The target was the Activator of Hsp90 ATPase homologue 1/2-like C-terminal domain-containing protein from Sphingobacterium.

Target sequence: MKNQLEARIIVEASIEQVWEVWTKAAYIKIWNVPFPGWHCPTVVNEVKTSGVFDFRMEKKDGSEGFNYKGKYTLVVPFERIEILQDDHRRSVILFKKKGDSVEVIEQFEQEEHTELTLQKDFCQAVLNKFKACVENNLK

Starting nanobody, numbered sequentially along its chain: DVQLQESGGGLVQAGGSLRLSCAASGSISNFNSVGWWRQAPGKEREFVARISTFRLKSLADSVKGRFTISIDSAENTLALQMNRLKPEDTAVYYCFARSDGEYWGQGTQVTVSS

The two are predicted to dock like this:
Amino acid sequence: MKNQLEARIIVEASIEQVWEVWTKAAYIKIWNVPFPGWHCPTVVNEVKTSGVFDFRMEKKDGSEGFNYKGKYTLVVPFERIEILQDDHRRSVILFKKKGDSVEVIEQFEQEEHTELTLQKDFCQAVLNKFKACVENNLK
Amino acid sequence: DVQLQESGGGLVQAGGSLRLSCAASGSISNFNSVGWWRQAPGKEREFVARISTFRLKSLADSVKGRFTISIDSAENTLALQMNRLKPEDTAVYYCFARSDGEYWGQGTQVTVSS
Repeated sequence: MKNQLEARIIVEASIEQVWEVWTKAAYIKIWNVPFPGWHCPTVVNEVKTSGVFDFRMEKKDGSEGFNYKGKYTLVVPFERIEILQDDHRRSVILFKKKGDSVEVIEQFEQEEHTELTLQKDFCQAVLNKFKACVENNLK
Repeated sequence: DVQLQESGGGLVQAGGSLRLSCAASGSISNFNSVGWWRQAPGKEREFVARISTFRLKSLADSVKGRFTISIDSAENTLALQMNRLKPEDTAVYYCFARSDGEYWGQGTQVTVSS
């Protein structure tokens, strides 16, 4: 990937728990919301090679919304997800066991004319919400 | 077929304000990114403002603090609020959208007199 950015997190959970929360629509609706006052009301997520995804994100008052969508070019359960977005930008999510924890690494092509730090901070914020969702789901 | 149409251009005195709008034939929610570019006479088209795939907002250094970009989902429009306009802001302003391709409006003239 050209002009690659990366964010990562360590999640104190099993790979099975991490994979379930990453891939299941009910969980995605919880963690895939990094902005205050927004929610994720609908999720289509066909987690297989050549499957499609479409995550709808909206302000809770309905005044603004968008869809994050694309296709999975490779899915290796519990290990690796490769994504191609509609604008042809690529990303890779890696899941690495580390003892009783899992390191989740998201690598992605930058979007032009958007500050690099804003893009990295956004991705990290989503990963932080993901970690909280997994670990709170264990309690 | 995607069509973008700008409106709201015109003549304004330095220090004044204008609001540009861009209407889209399809849902703006479906684009990865949307934005505004401008072209002054004798110059290349230059970036002004953008809303990214995840709706992060970015502006060119020359307009930061003066211009604001926004989407109105109910109206299905992209807007550019331009405050404290300067003569160097004079240009044709183009609405831009990107998804599987790049789409441009026909442009609207903004003229800032001193």

All structures and effects described here were computed, and none was measured in a laboratory.

The first mutant, S29→D in CDR1, was predicted to form a tighter complex than the starting nanobody. Serine had hydrogen-bonded to target R56. Aspartate made a salt bridge there instead, kept the backbone hydrogen bond with target N67, and packed against G65 and F66. Binder N32 also gained a hydrogen bond to target Q85. Pairing an acid with the arginine probably explained the gain, and this mutant became the current lead.

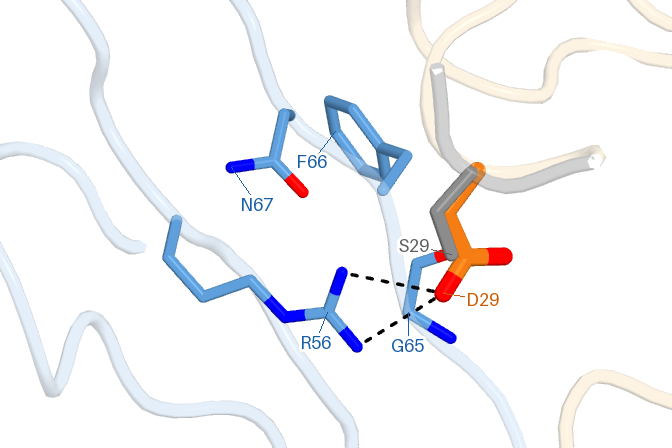
S29→D beside target R56, G65, F66 and N67, with the old side chain gray, the new one orange and target residues blue. The close-ups each come from a single predicted structure, whose polar contacts are dashed; the description keeps to bonds found in a majority of the models.

With F54→L in CDR2 and S99→P in CDR3, the target was predicted to be engaged far worse than by the current lead. F54 had rested against target M57, F66, Y68 and F122, whereas S99 only grazed D86 and D87. The mutant could not be placed reliably on the target, leaving each substitution's role unclear.

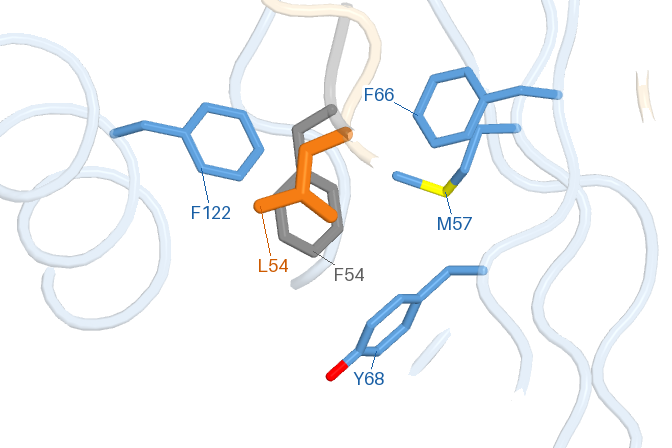
F54→L with target M57, F66, Y68 and F122.

With F54→L alone, predicted affinity fell sharply. Of the phenylalanine's partners, leucine retained only target F122. Binder N30 gained contact with target K69, but binder N32 lost its bond to Q85 and binder K64 its salt bridge with E115. This largely aromatic patch seemed to need a broad, flat ring, and hydrophobicity alone was not enough.

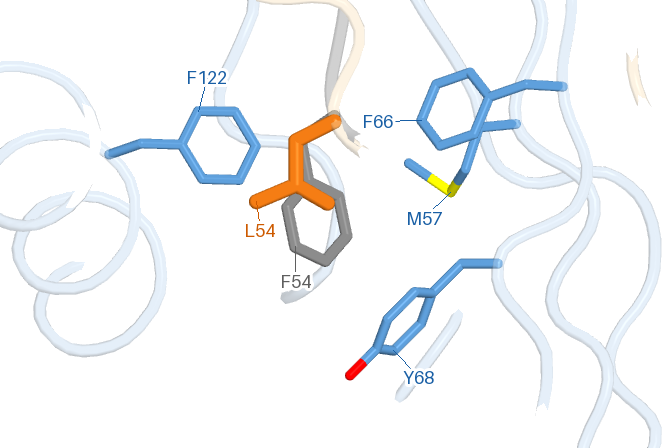
The single substitution F54→L among target M57, F66, Y68 and F122.

Next to the current lead, the CDR1 mutant D29→S with N30→S was predicted to bind far worse. Position 29 traded its salt bridge with target R56 for a hydrogen bond and lost its contacts with G65, F66 and N67. Position 30 remained marginal, brushing only target K69, while binder N32 lost its hydrogen bonds to Q85 and D87. Removing the acid probably hurt, although N30→S may have added to the loss.

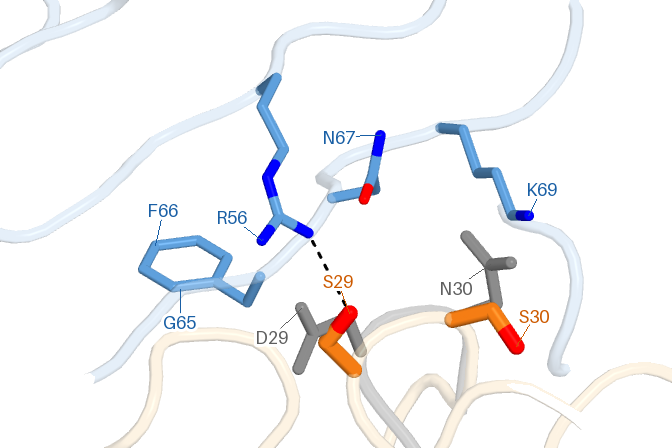
D29→S and N30→S near target R56, G65, F66, N67 and K69.

The predicted consequence of F54→I with S99→K was greatly weakened binding. No dependable model of the complex emerged. Lysine might have suited the nearby target acids D86 and D87, but any benefit was hidden in a mutant that again lacked the ring at position 54.

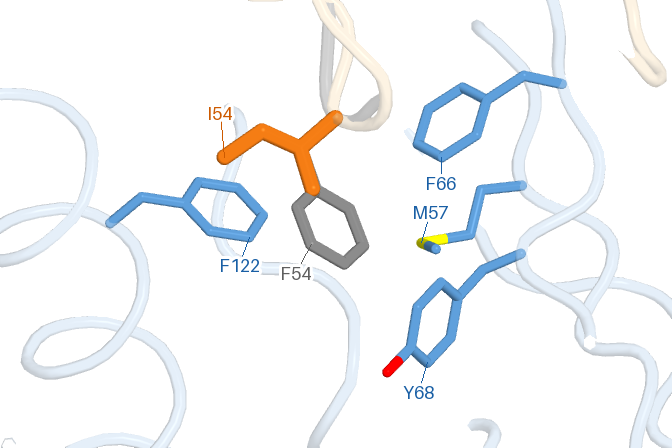
F54→I with target M57, F66, Y68 and F122.

In short, S99→D was predicted to be far worse. Like serine, aspartate scarcely reached target D86 and D87, and binder D100 even gained a backbone hydrogen bond with D86. The contacts did not explain the loss, though repulsion between the added acid and those of the target was plausible.

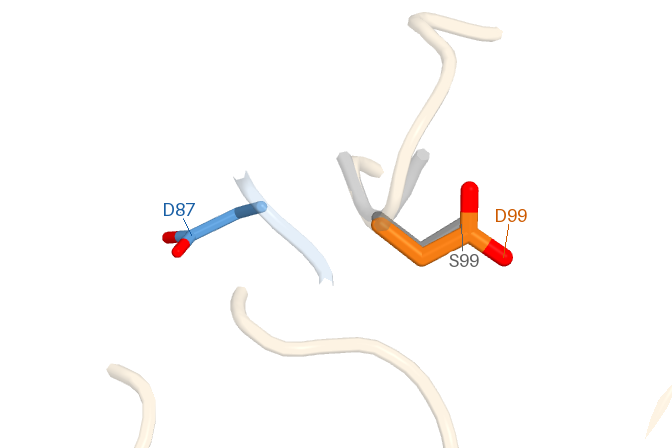
S99→D near target D87.

The CDR2 mutant S52→D with L56→H was predicted to form a far weaker complex than the current lead. S52 had lain at the fringe of target E111 and T114, while L56 packed against F35, T114, L118 and F122. The mutant's position on the target was uncertain. Either an acid near a glutamate or a polar ring on a hydrophobic surface could have been responsible.

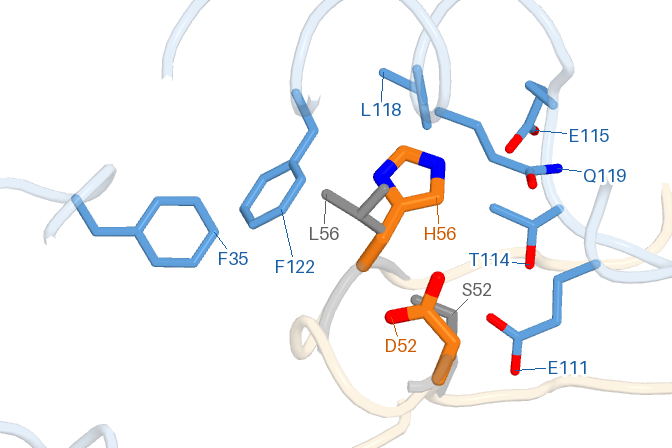
L56→H and S52→D laid onto the earlier design's pose, with target F35, E111, T114, E115, L118, Q119 and F122.

With N30→Q in CDR1 and D100→H in CDR3, the target was predicted to be engaged better. Both original residues had made only glancing contact. The longer glutamine hydrogen-bonded to target N67 and packed against N67 and K69, while histidine lay against target D86 and hydrogen-bonded to its backbone. Removing a negative charge near D86 may also have helped, but neither substitution was tested alone. Both entered the current lead.

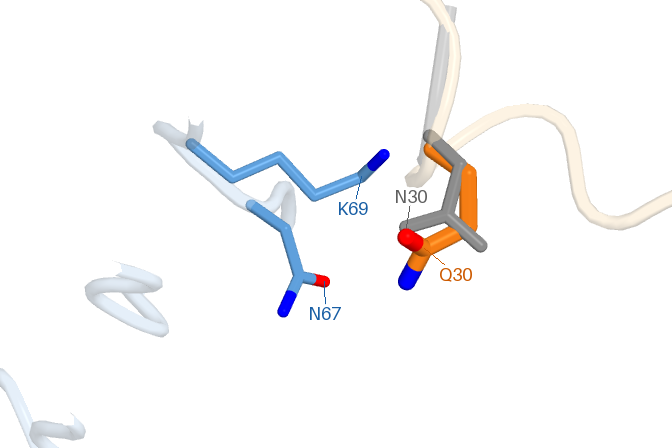
N30→Q beside target N67 and K69.

On combining L56→V with S99→I, expected affinity dropped steeply. In the current lead, L56 contacted target T114, L118, Q119 and F122, and S99 was still peripheral. The mutant gave no trustworthy binding arrangement. Valine may have been too short for the leucine's site, but the isoleucine's contribution could not be separated.

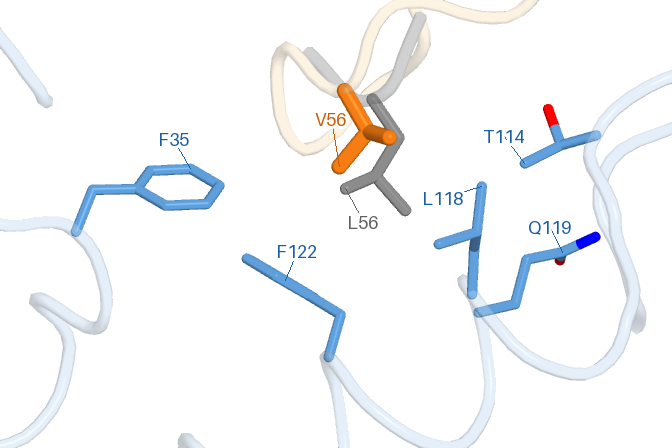
L56→V with target F35, T114, L118, Q119 and F122.

Compared with the current lead, the single mutant L56→A was predicted to bind far worse. It too could not be positioned with confidence. A methyl group presumably could not span the surface from target T114 to F122 as leucine had, which pointed to position 56 as a hydrophobic anchor.

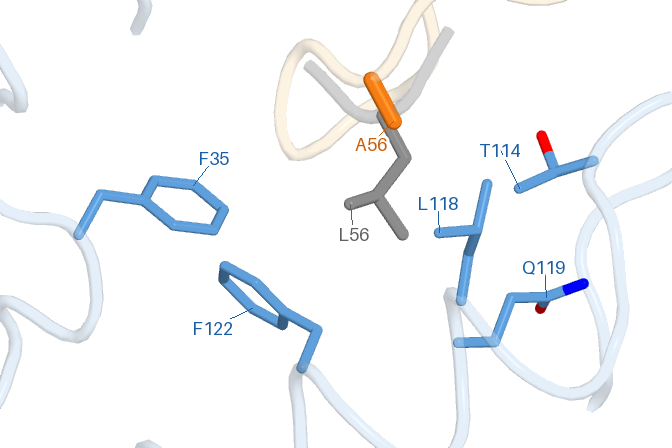
L56→A with target F35, T114, L118, Q119 and F122.

The predicted consequence of Q30→N with R50→K in CDR2 was strengthened binding. The restored asparagine hydrogen-bonded to target K69 instead of N67. Lysine preserved the arginine's salt bridge with target E111, its packing against E111 and H113, and its hydrogen bond to the E112 backbone. Either base evidently suited this acidic loop, and the contacts did not reveal which substitution brought the gain. The current lead now carried D29, K50 and H100, with asparagine back at position 30.

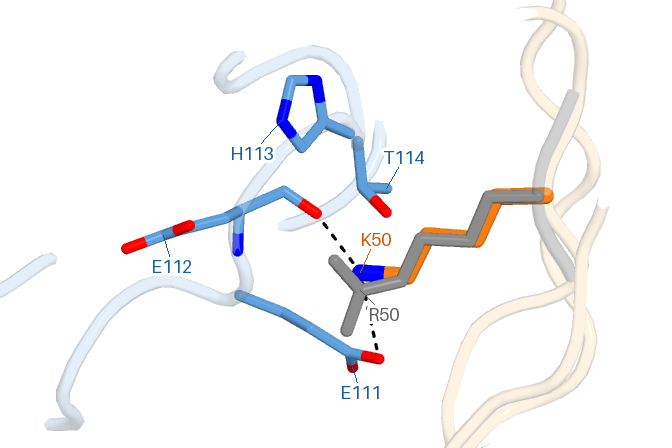
R50→K beside target E111, E112, H113 and T114.

Put briefly, the prediction for S33→K in CDR1 was far worse. Lysine, like serine, only skirted target E111 and formed no salt bridge. Binder T53 lost its hydrogen bonds to E111, and binder L56 its contact with T114, although binder K50, R55 and S58 gained hydrogen bonds. The longer side chain may have disturbed CDR2 without finding a partner of its own.

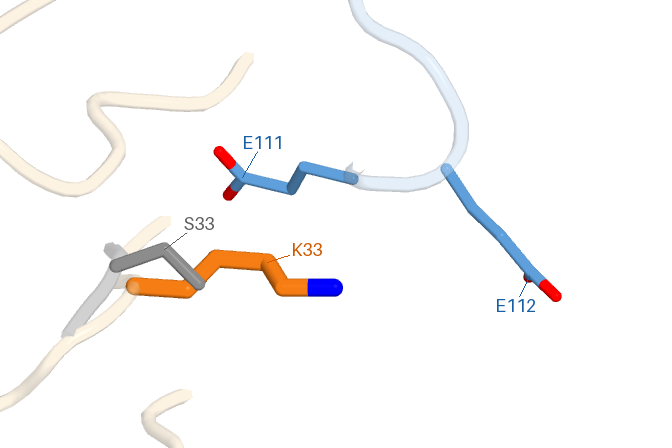
S33→K near target E111 and E112.

The CDR2 mutant R55→F with S58→L was predicted to hold the target far less tightly than the current lead. Arginine had touched only target F66, whereas phenylalanine also reached F35, W38, E64 and G65. Leucine packed against target T114 but gave up the serine's hydrogen bond to E115. New polar contacts formed elsewhere, yet binder F47 lost its packing with target H113, and binder K50 with E111. The added bulk may have shifted the nanobody at the expense of established contacts.

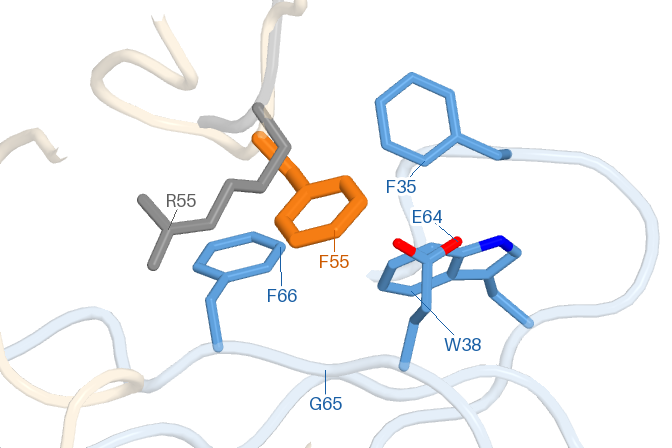
R55→F among target F35, W38, E64, G65 and F66.

With N30→H and L56→D in place, modelled engagement of the target was far poorer. Histidine exchanged the hydrogen bond to target K69 for one to N67 and packed against both, much as glutamine had. Aspartate kept contact with target L118 but lost T114 and F122, and the polar links from binder K64 to E115 and binder H100 to D86 disappeared. A charge at the hydrophobic anchor was the likelier cause, though it was not isolated.

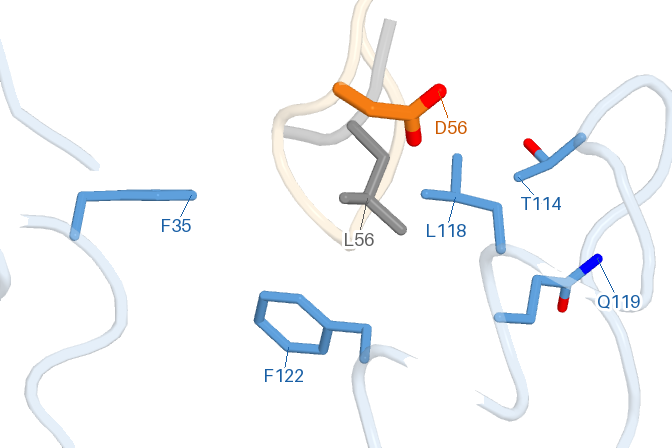
L56→D with target F35, T114, L118, Q119 and F122.

Given L56→I together with S58→D, affinity was expected to decrease. Isoleucine retained target T114 and L118 but missed F122. Aspartate packed against target H113 and T114, but replaced the hydrogen bond to E115 with a close approach of like charges. Altered branching and repulsion could each have contributed.

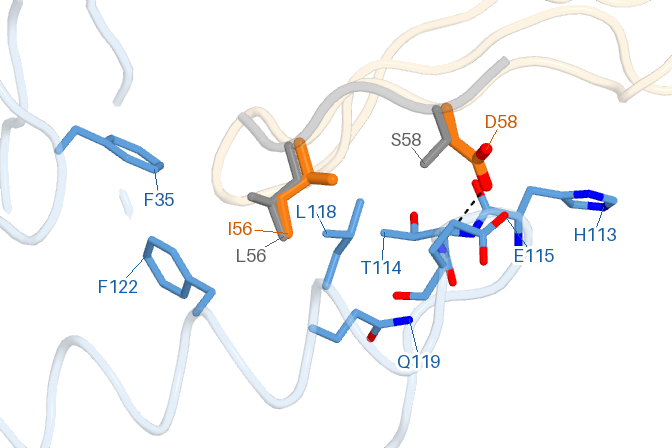
L56→I and S58→D with target F35, H113, T114, E115, L118, Q119 and F122.

Beside the current lead, S33→N with S58→E was predicted to bind far worse. Asparagine gained a hydrogen bond to target E111, but glutamate lost the serine's bond to E115 and pressed its own negative charge against that residue. Binder K50 and L56 also lost some packing. Repulsion at position 58 again fitted the outcome, although a larger residue at position 33 was also suspect.

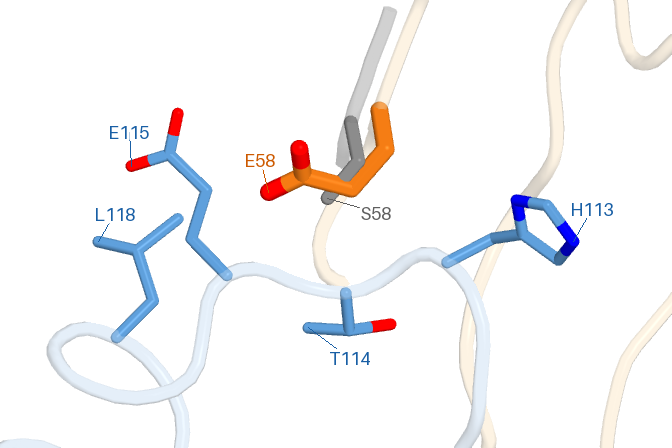
S58→E beside target H113, T114, E115 and L118.

The computed consequence of F54→V with L56→W was much weaker binding. Valine kept target F66 and F122 and touched F35, but lost Y68. Tryptophan kept the leucine's partners and added target Q119, while the links from binder K64 to E115 and binder H100 to D86 broke. Extra bulk at position 56 apparently did not compensate for the missing ring at 54, and may itself have strained the fit.

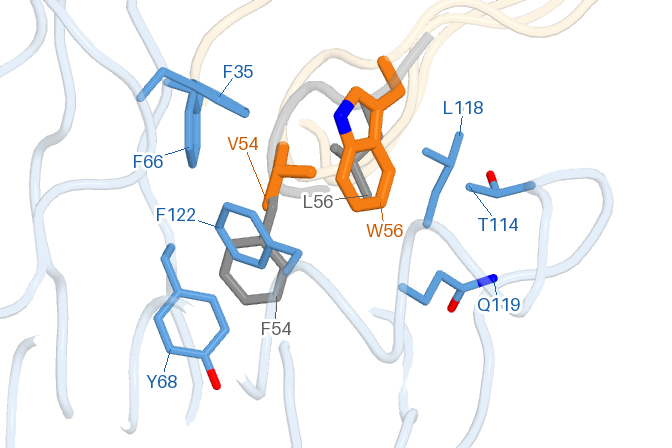
L56→W and F54→V with target F35, F66, Y68, T114, L118, Q119 and F122.

The best design overall was therefore the lead formed by Q30→N and R50→K. It differed from the starting nanobody by S29→D, R50→K and D100→H, and was predicted to bind far better, with a confidently modelled interface.

Final sequence: DVQLQESGGGLVQAGGSLRLSCAASGSIDNFNSVGWWRQAPGKEREFVAKISTFRLKSLADSVKGRFTISIDSAENTLALQMNRLKPEDTAVYYCFARSHGEYWGQGTQVTVSS

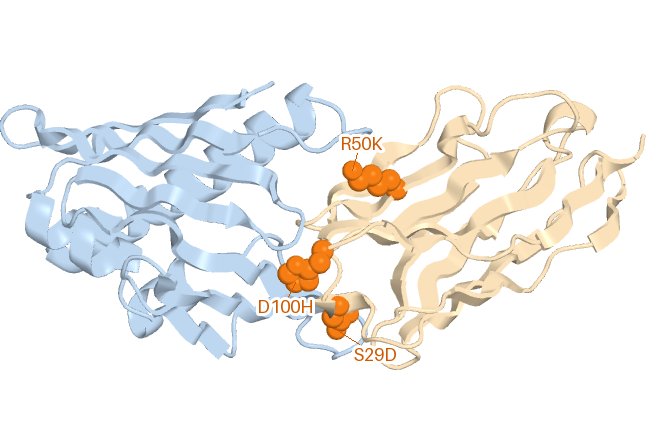
The final complex, with the target pale blue, the binder pale orange and side chains that differ from the start as orange spheres.

The predictions favored a hydrophobic core in CDR2, with phenylalanine at binder position 54 against target F66, Y68 and F122, and leucine at 56 against T114, L118 and F122. Around it they favored an acid at binder position 29 for target R56, a base at 50 for E111, and a small neutral hydrogen-bonding residue at 58 for E115. Histidine at 100 suited target D86, though its benefit was not isolated. Binder N30, N32 and T53 supplied hydrogen bonds, while the framework contributed W37 and F47 against target H113 and K64 against E115. The predictions argued against losing the ring at 54, changing the size, shape or polarity of L56, enlarging S33, or placing acids at 58 and 99, next to the target's own negative charges.